The target is a DUF2262 domain-containing protein from Gammaproteobacteria.

Target sequence: MWKKLKEIILGKPSIEMEHEYFGKILFMGGDKPADDDYWEAEASIKEAKEPLTILINAPLSGPTEAHVAFYKNAVSDFEALFGKCWPIFEPDFQQWANKQFSGNWKDDFELMSIEIPRDADERNEWTVGYYVDAAKHYFTARFIDGKPTYNEIDG

Starting binder: MERLRAHIRERRGAPRSGIVTPDPDDPDFVIVRVADRTYRFRLEDSLRAAGFPATLEATTNDGEVVPVLVRLEAVDD

Modelled complex:
Amino acid sequence: MWKKLKEIILGKPSIEMEHEYFGKILFMGGDKPADDDYWEAEASIKEAKEPLTILINAPLSGPTEAHVAFYKNAVSDFEALFGKCWPIFEPDFQQWANKQFSGNWKDDFELMSIEIPRDADERNEWTVGYYVDAAKHYFTARFIDGKPTYNEIDG
Amino acid sequence: MERLRAHIRERRGAPRSGIVTPDPDDPDFVIVRVADRTYRFRLEDSLRAAGFPATLEATTNDGEVVPVLVRLEAVDD
């Protein structure tokens, strides 16, 4: 069974595309259209220790120019992006990290993911995810109607 | 030796990945460990995630059964 599973994976095609901006993206949806279909991209950026996972909520037809514009805006200022998240992270950081925040997000938070909302519409939910080594958990800020609303802790 | 990586996302959760290992206690199951969290699901269900992402039921290390979107990839080391 184990060897057969690996052989199936190696021989089975993925749904991929080469996007002009995002590069290689992988479709993460099923065989029937769904409102929560998305693509995954990766970006190597200096602000992230590991390649950043970009989740792009878009149908099988792919990301649009609106998705590109949303992403560019979100990553235009990582300090500002974190600053929006910090008020909802702070109580949980104090509880789980058992240390004072250093004042420099890169020292305490490892940027892991950015999710682009469906239709690139901020009225739809989107997220920014970090791994917090001192807490041994992932902190994910969920944005609702363009505002960081709550922290989802897992890991 | 060839290994498998699972890309896993809980509903509304952060994307994560880990190496797939056989459950030492039950050959019908596999385990994926990501930080302090483990996901245990049937090997048979893994076949659905082998080419396209599939929603599977996984048991976490806390005993909770949660739906997870899983995609498997082969990695060489």

Every structure and every shift in binding described here is a computer prediction, not a lab measurement.

What does A35R do in a loop of the binder? The modelled interaction gets much stronger. Alanine only grazes the target's Y131 and Y138, while arginine lies against Y131 and forms salt bridges with the target's E50 and E110. A long, positive side chain likely suits this spot because it can cover an aromatic ring and reach the acids nearby. This mutant becomes the running best.

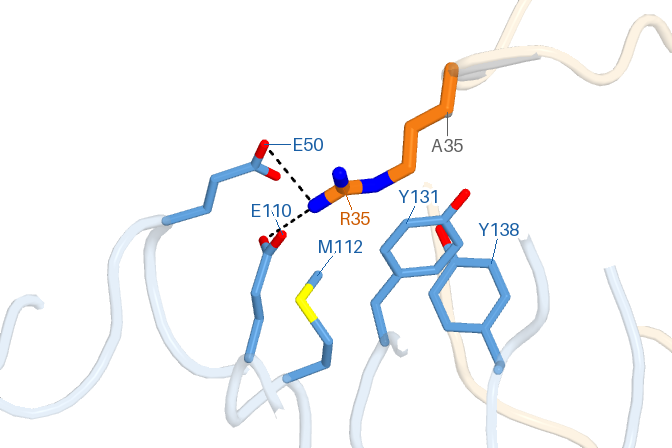
A35R near target E50, E110 and Y131, with the old binder laid onto the new pose, the old side chain gray, the new one orange and target residues blue. The close-ups each come from a single predicted structure, whose polar contacts are dashed; a bond that most other predictions lack is treated as absent in the text.

What about G51L, in another binder loop? Predicted binding stays about the same. Glycine skims target residues K12 to S14, whereas leucine rests against the target's I8 and K12. The added contact brings no clear benefit, so G51 stays.

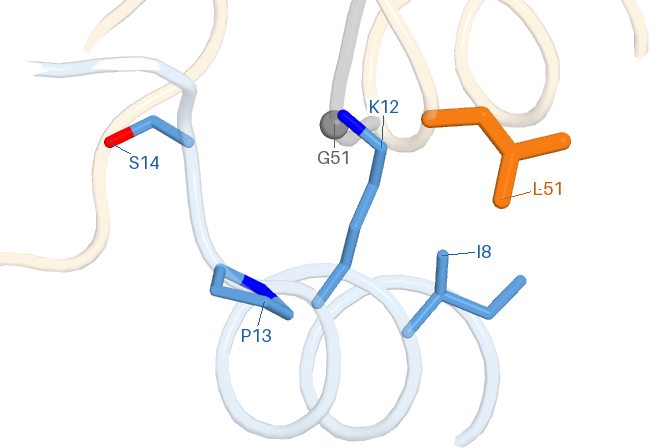
G51L beside target I8, K12, P13 and S14.

What if two binder loop prolines turn aromatic, with P22W and P53F? The modelled interaction is essentially unchanged. W22 keeps the proline's contact with target W2 and adds M1, while F53 keeps target M28 and adds G29. Elsewhere, backbone hydrogen bonds to target K12 appear and some packing is lost, so gains and losses may cancel. Neither change is kept.

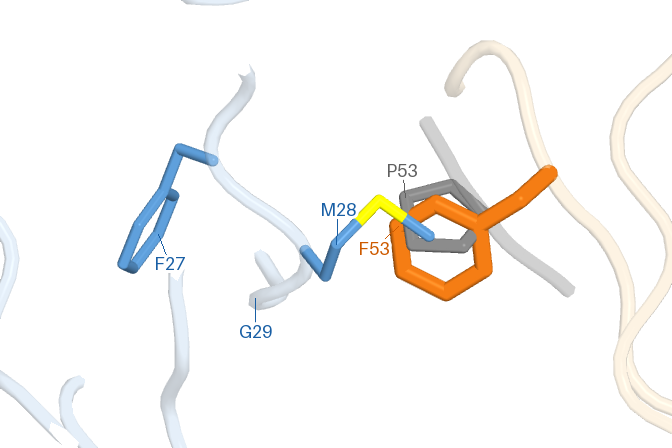
P53F with target F27, M28 and G29.

Does the polar change A14N make a difference? Hardly any, in predicted binding. Like alanine, asparagine sits against the target's Y138 from this loop, and it adds a hydrogen bond to target S113 and a backbone one to D154. New hydrogen bonds often just replace those made with water, which may apply here. A14 remains.

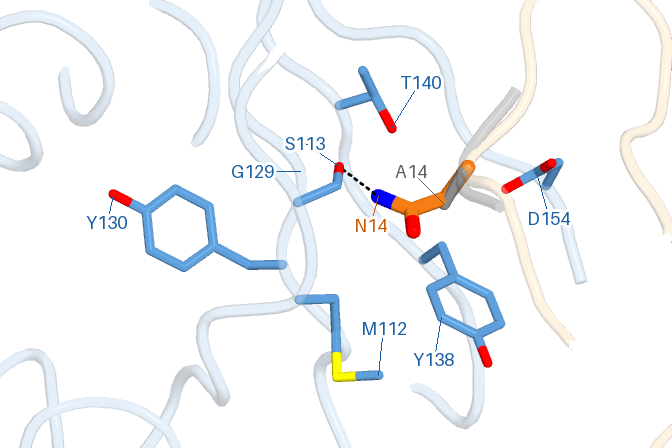
A14N among target S113, Y138 and D154.

How does the binder respond to R9H with R12Y? It becomes a far poorer predicted binder. In the running best, strand residue R9 lies on target L55 and forms a salt bridge with E115, while loop residue R12 makes a backbone hydrogen bond to target R142, despite their like charges. The mutant cannot be placed reliably on the target, so its contacts are unknown. Both changes are dropped, with no way to divide the blame.

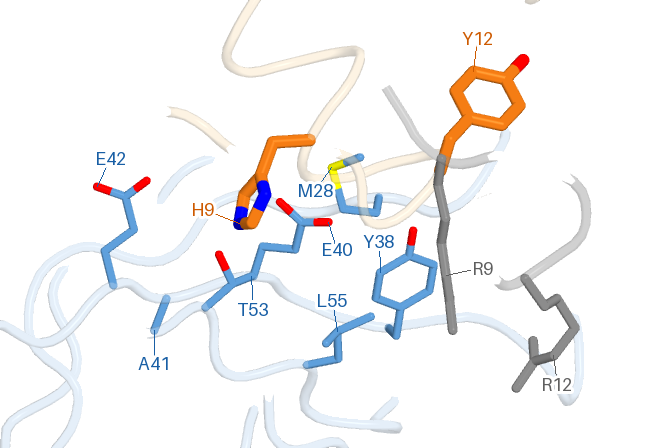
R9H and R12Y, laid onto the earlier design's pose, near target Y38, E40, E42 and L55.

What happens when two binder alanines take on charges, with A50E and A74R? The modelled interaction holds roughly level. A50, in a loop, touches target I9, and A74, on a strand, touches target L10. Their replacements make little contact, as might be expected of charges beside hydrophobic residues. A new salt bridge from binder R71 to target E40 may compensate. The alanines stay.

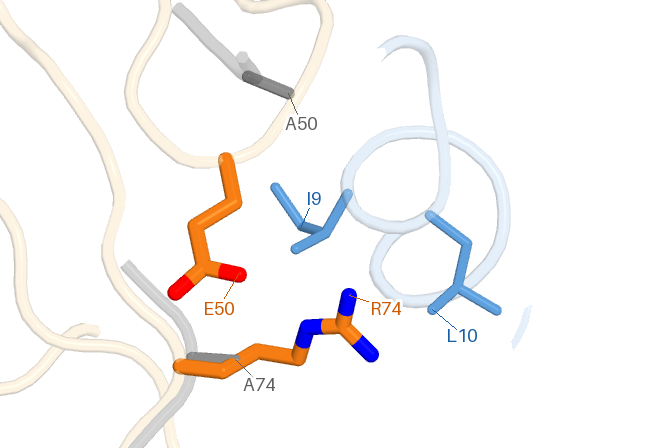
A50E and A74R by target I9 and L10, with the old binder laid onto the new pose.

And R9P on its own? It is predicted to weaken binding sharply, and is discarded. No trustworthy pose emerges, but proline cannot reproduce the arginine's salt bridge to target E115 or its long reach across L55. It also lacks the backbone NH that strands use for pairing, so the cause could be lost contacts, a distorted strand or both.

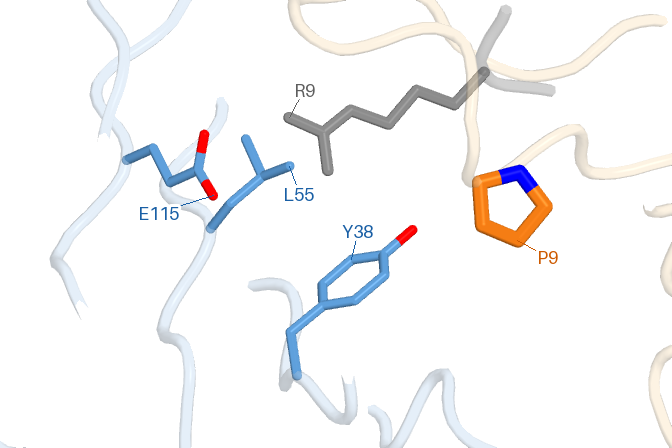
R9P with target Y38, L55 and E115.

What comes of two strand changes, V30L and R37V? The mutant is a better predicted binder and takes over as the running best. Binder position 30 trades target W2 for M1 and L5, while V37 touches target G155 as the arginine did. The pose also shifts: binder E2 gains a salt bridge to target K6 and binder R9 a hydrogen bond to target Y38, though binder R35 lets go of target E50. The gain may lie in this resettling, and neither change can claim it alone.

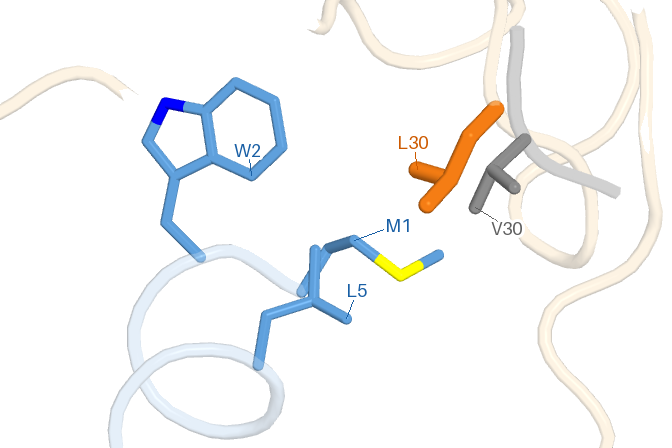
V30L next to target M1, W2 and L5.

How does P53A fare? The modelled interaction gets stronger, and the change is carried forward. Alanine keeps the loop's contact with target M28 and adds a backbone-to-backbone hydrogen bond with G29. As the pose shifts, binder R5 pairs with target E42 and binder H7 meets target L26 and E40, while the recent E2 salt bridge and R9 hydrogen bond disappear. Phenylalanine here, tried alongside P22W, brought no gain, so small size may matter as well as freeing the backbone from proline.

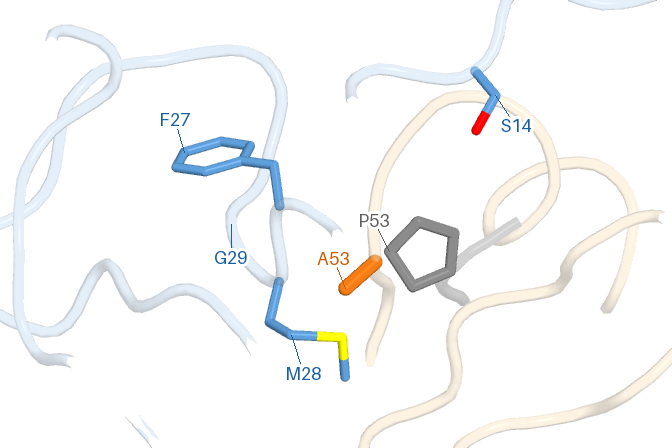
P53A alongside target S14, F27, M28 and G29.

What is the effect of R35G with E73V? The pair is predicted to weaken binding and is set aside. Glycine makes no lasting contact, whereas R35 in the current pose reaches target E50, E110 and Y131. On a binder strand, V73 touches target L26 but gives up the glutamate's salt bridge to K24. Lost charge pairing is a plausible cause at either site.

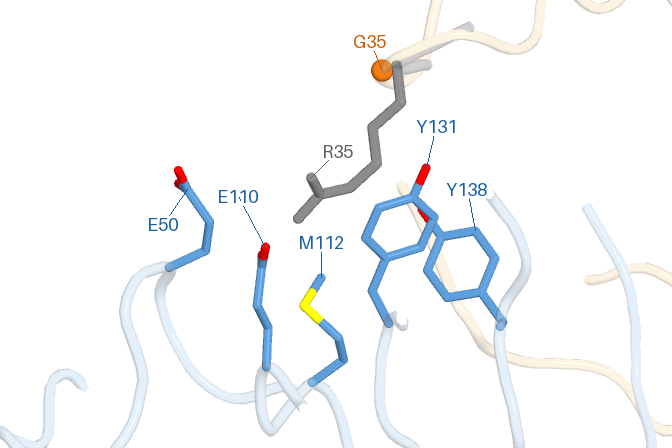
R35G near target E50, E110 and Y131.

What if two binder leucines shrink, with L30V and L43A? This gives a better predicted binder and a new running best. Position 30 returns to valine and touches target W2, as the leucine also does by now. In the binder's helix, A43 only brushes target L5, where leucine was nestled. Meanwhile binder S46 settles on target W2, binder F52 meets target F27, and binder G51 forms a backbone hydrogen bond with target I15. Less bulk may let these neighbors fit better, though the two changes are not tested separately.

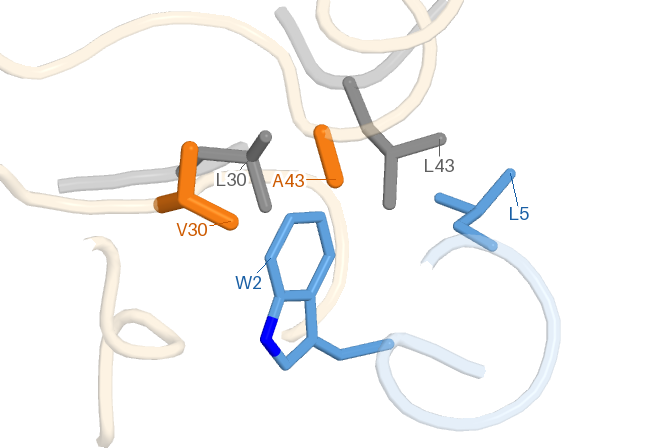
L30V and L43A beside target W2 and L5.

Does E44W, in the same helix, alter things? The modelled interaction is about as strong as before. Glutamate scarcely reaches target L5, while tryptophan leans on both M1 and L5. The contacts do not explain why this earns nothing, and E44 is retained.

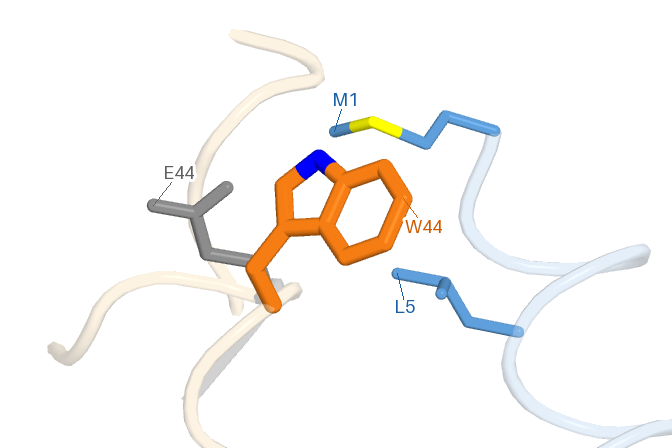
E44W with target M1 and L5.

How about D28N together with A43S? Predicted binding barely moves, and neither is adopted. Before and after, binder loop position 28 only skims target M1, and helix position 43 only skims target W2 and L5. Modest changes at such light contacts probably have little to disturb.

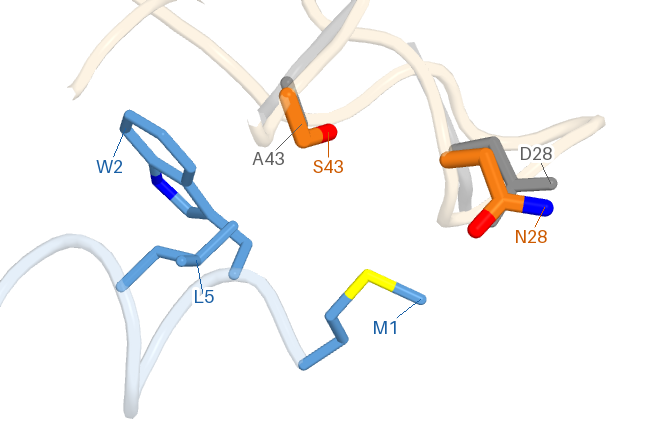
D28N and A43S near target M1, W2 and L5.

Where do R16W and E73L lead? To a much weaker modelled interaction, so both are rejected. These strand positions keep their packing, 16 on target Y138 and 73 on target L26, but lose their respective salt bridges to target D154 and K24. Binder R9 also leaves target L55 and E115 for Y38 and E40, and binder R5 loses target E42. Hydrophobic contact seems a poor substitute for the original charge network, even though some new pairs form.

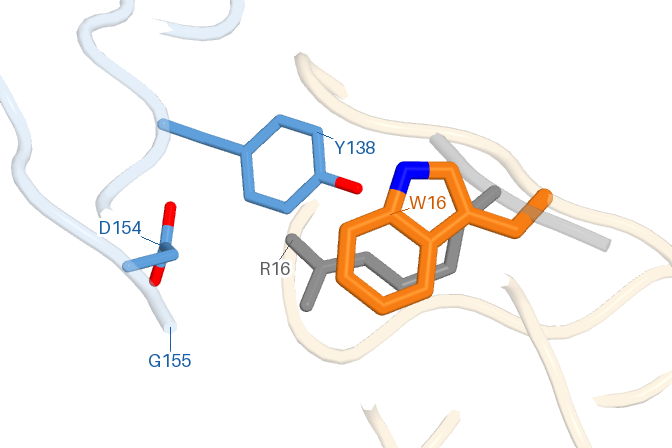
R16W by target Y138, D154 and G155.

What does R35G do when paired with F52S? The result is a poorer predicted binder, and the running best stands. Glycine again forfeits target E110 and Y131. Binder F52 spreads from its loop across target I15, F27, G30 and D31, a patch that little serine hardly reaches. Both losses could contribute.

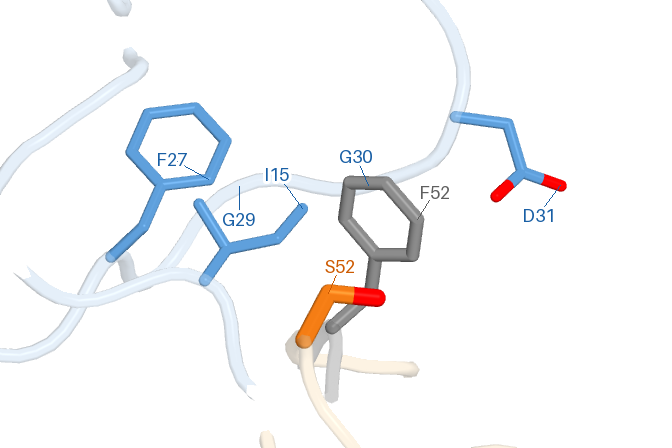
F52S among target I15, F27, G30 and D31.

Does P27V matter? It leaves predicted binding much as it was and is not kept. Proline and valine alike make only glancing contact with target M1, suggesting that this binder loop position lies at the fringe of the interface.

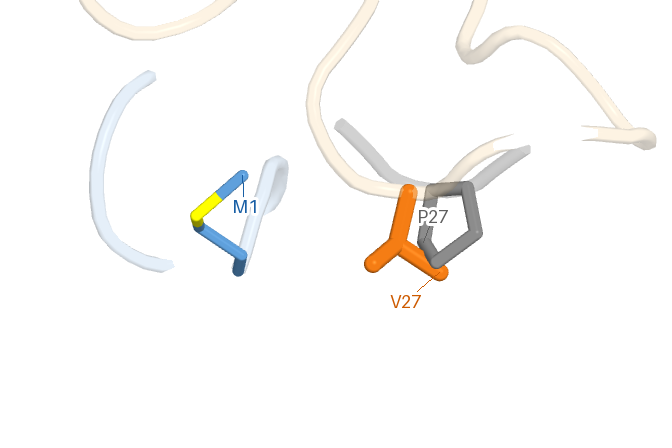
P27V near target M1.

What follows from R3W and P22V? There is no real change in the modelled interaction. Binder strand position 3 has no persistent contact as either arginine or tryptophan, and V22 rests on target W2 just as proline does. Position 22 appears to accept several nonpolar shapes. Neither change goes forward.

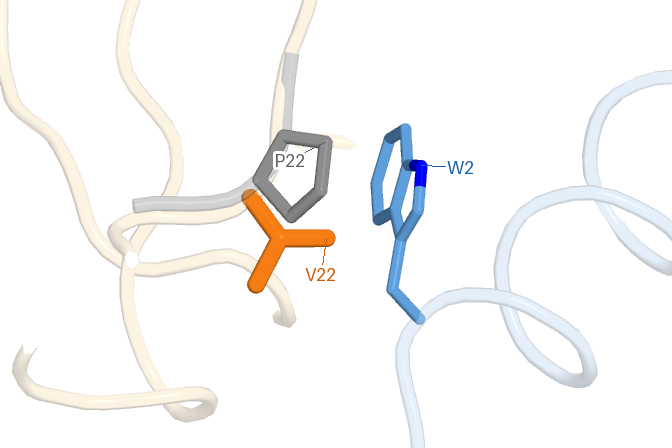
P22V beside target W2.

How do P15V and V37Q play out? They are predicted to weaken binding greatly, and are left behind. In its loop, binder P15 fits against target T53, L55 and S113, while valine keeps only the first two. Binder Q37 largely loses the contact with target G155. These differences look small for so large a drop. Proline's rigidity may help shape the loop, but either change could be responsible.

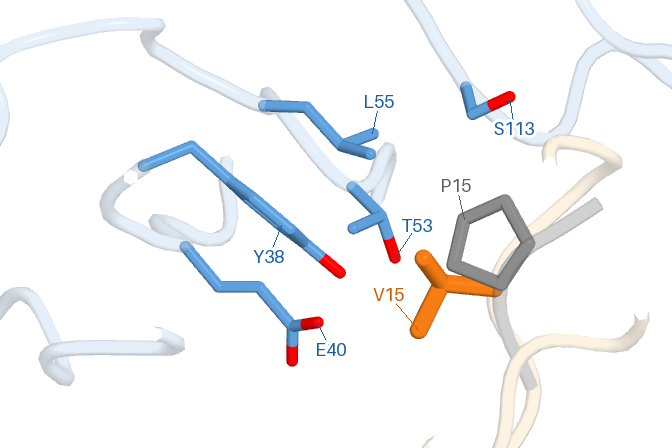
P15V with target T53, L55 and S113.

What does reversing a loop charge with D36R do? The mutant is about equal as a predicted binder. Arginine preserves the aspartate's hydrogen bond to target Y131, adds a salt bridge to target D133 and lies against K136. That lysine's positive charge may offset the new pairing. D36 stays.

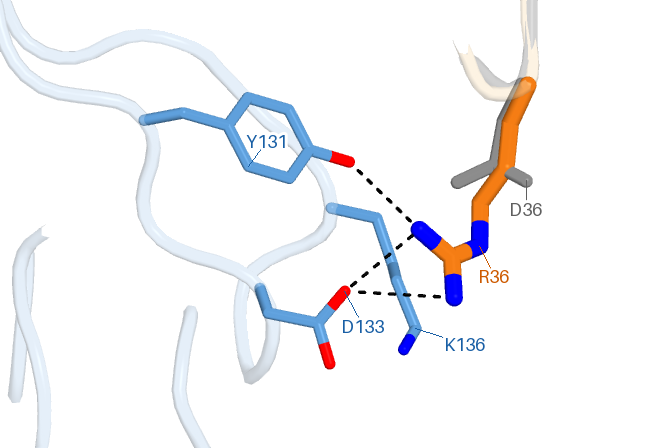
D36R near target Y131, D133 and K136.

The best design overall carries A35R, R37V, L43A and P53A, with position 30 back at its original valine. It is a far better predicted binder than the start, and its interface is modelled with confidence.

Final binder: MERLRAHIRERRGAPRSGIVTPDPDDPDFVIVRVRDVTYRFRAEDSLRAAGFAATLEATTNDGEVVPVLVRLEAVDD

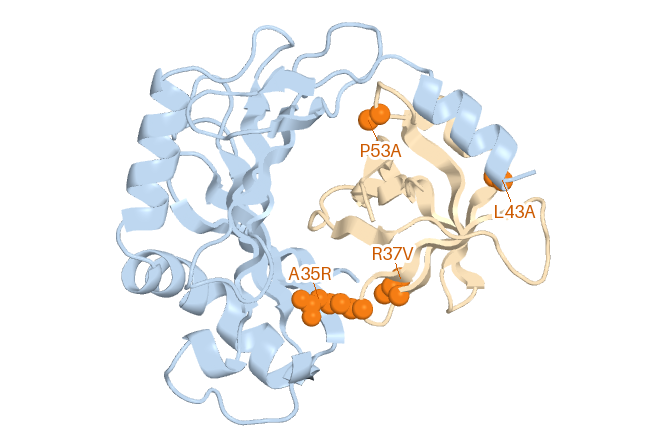
The whole final complex, with the target pale blue, the binder pale orange and the side chains that differ from the start as orange spheres.

So what does this target want? The predictions favor arginines facing its acidic residues: binder R35 at target E110 and Y131, and binder R9 at target E115 and L55, each supported by a single change. They also favor keeping the salt bridges from binder R16 to target D154 and binder E73 to target K24, along with binder R12 near target R142 and E152, though that evidence comes from paired changes.

For packing, paired changes point to an aromatic ring at binder position 52 over target I15 and F27, proline at 15 against target T53, L55 and S113, and valine at 37 by target G155. Nonpolar binder residues, including L4, V30 and L47, cover the target's helix around W2, L5 and I9. Small side chains appear to suit binder positions 43 and 53, perhaps by making room for neighboring contacts and backbone hydrogen bonds.

The predictions argue against proline in the strand at binder position 9, against trading salt bridges for hydrophobic contact, and against stripping back the large side chains at 35 and 52. Extra bulk at binder positions 22, 44 and 51 adds contacts but no predicted strength.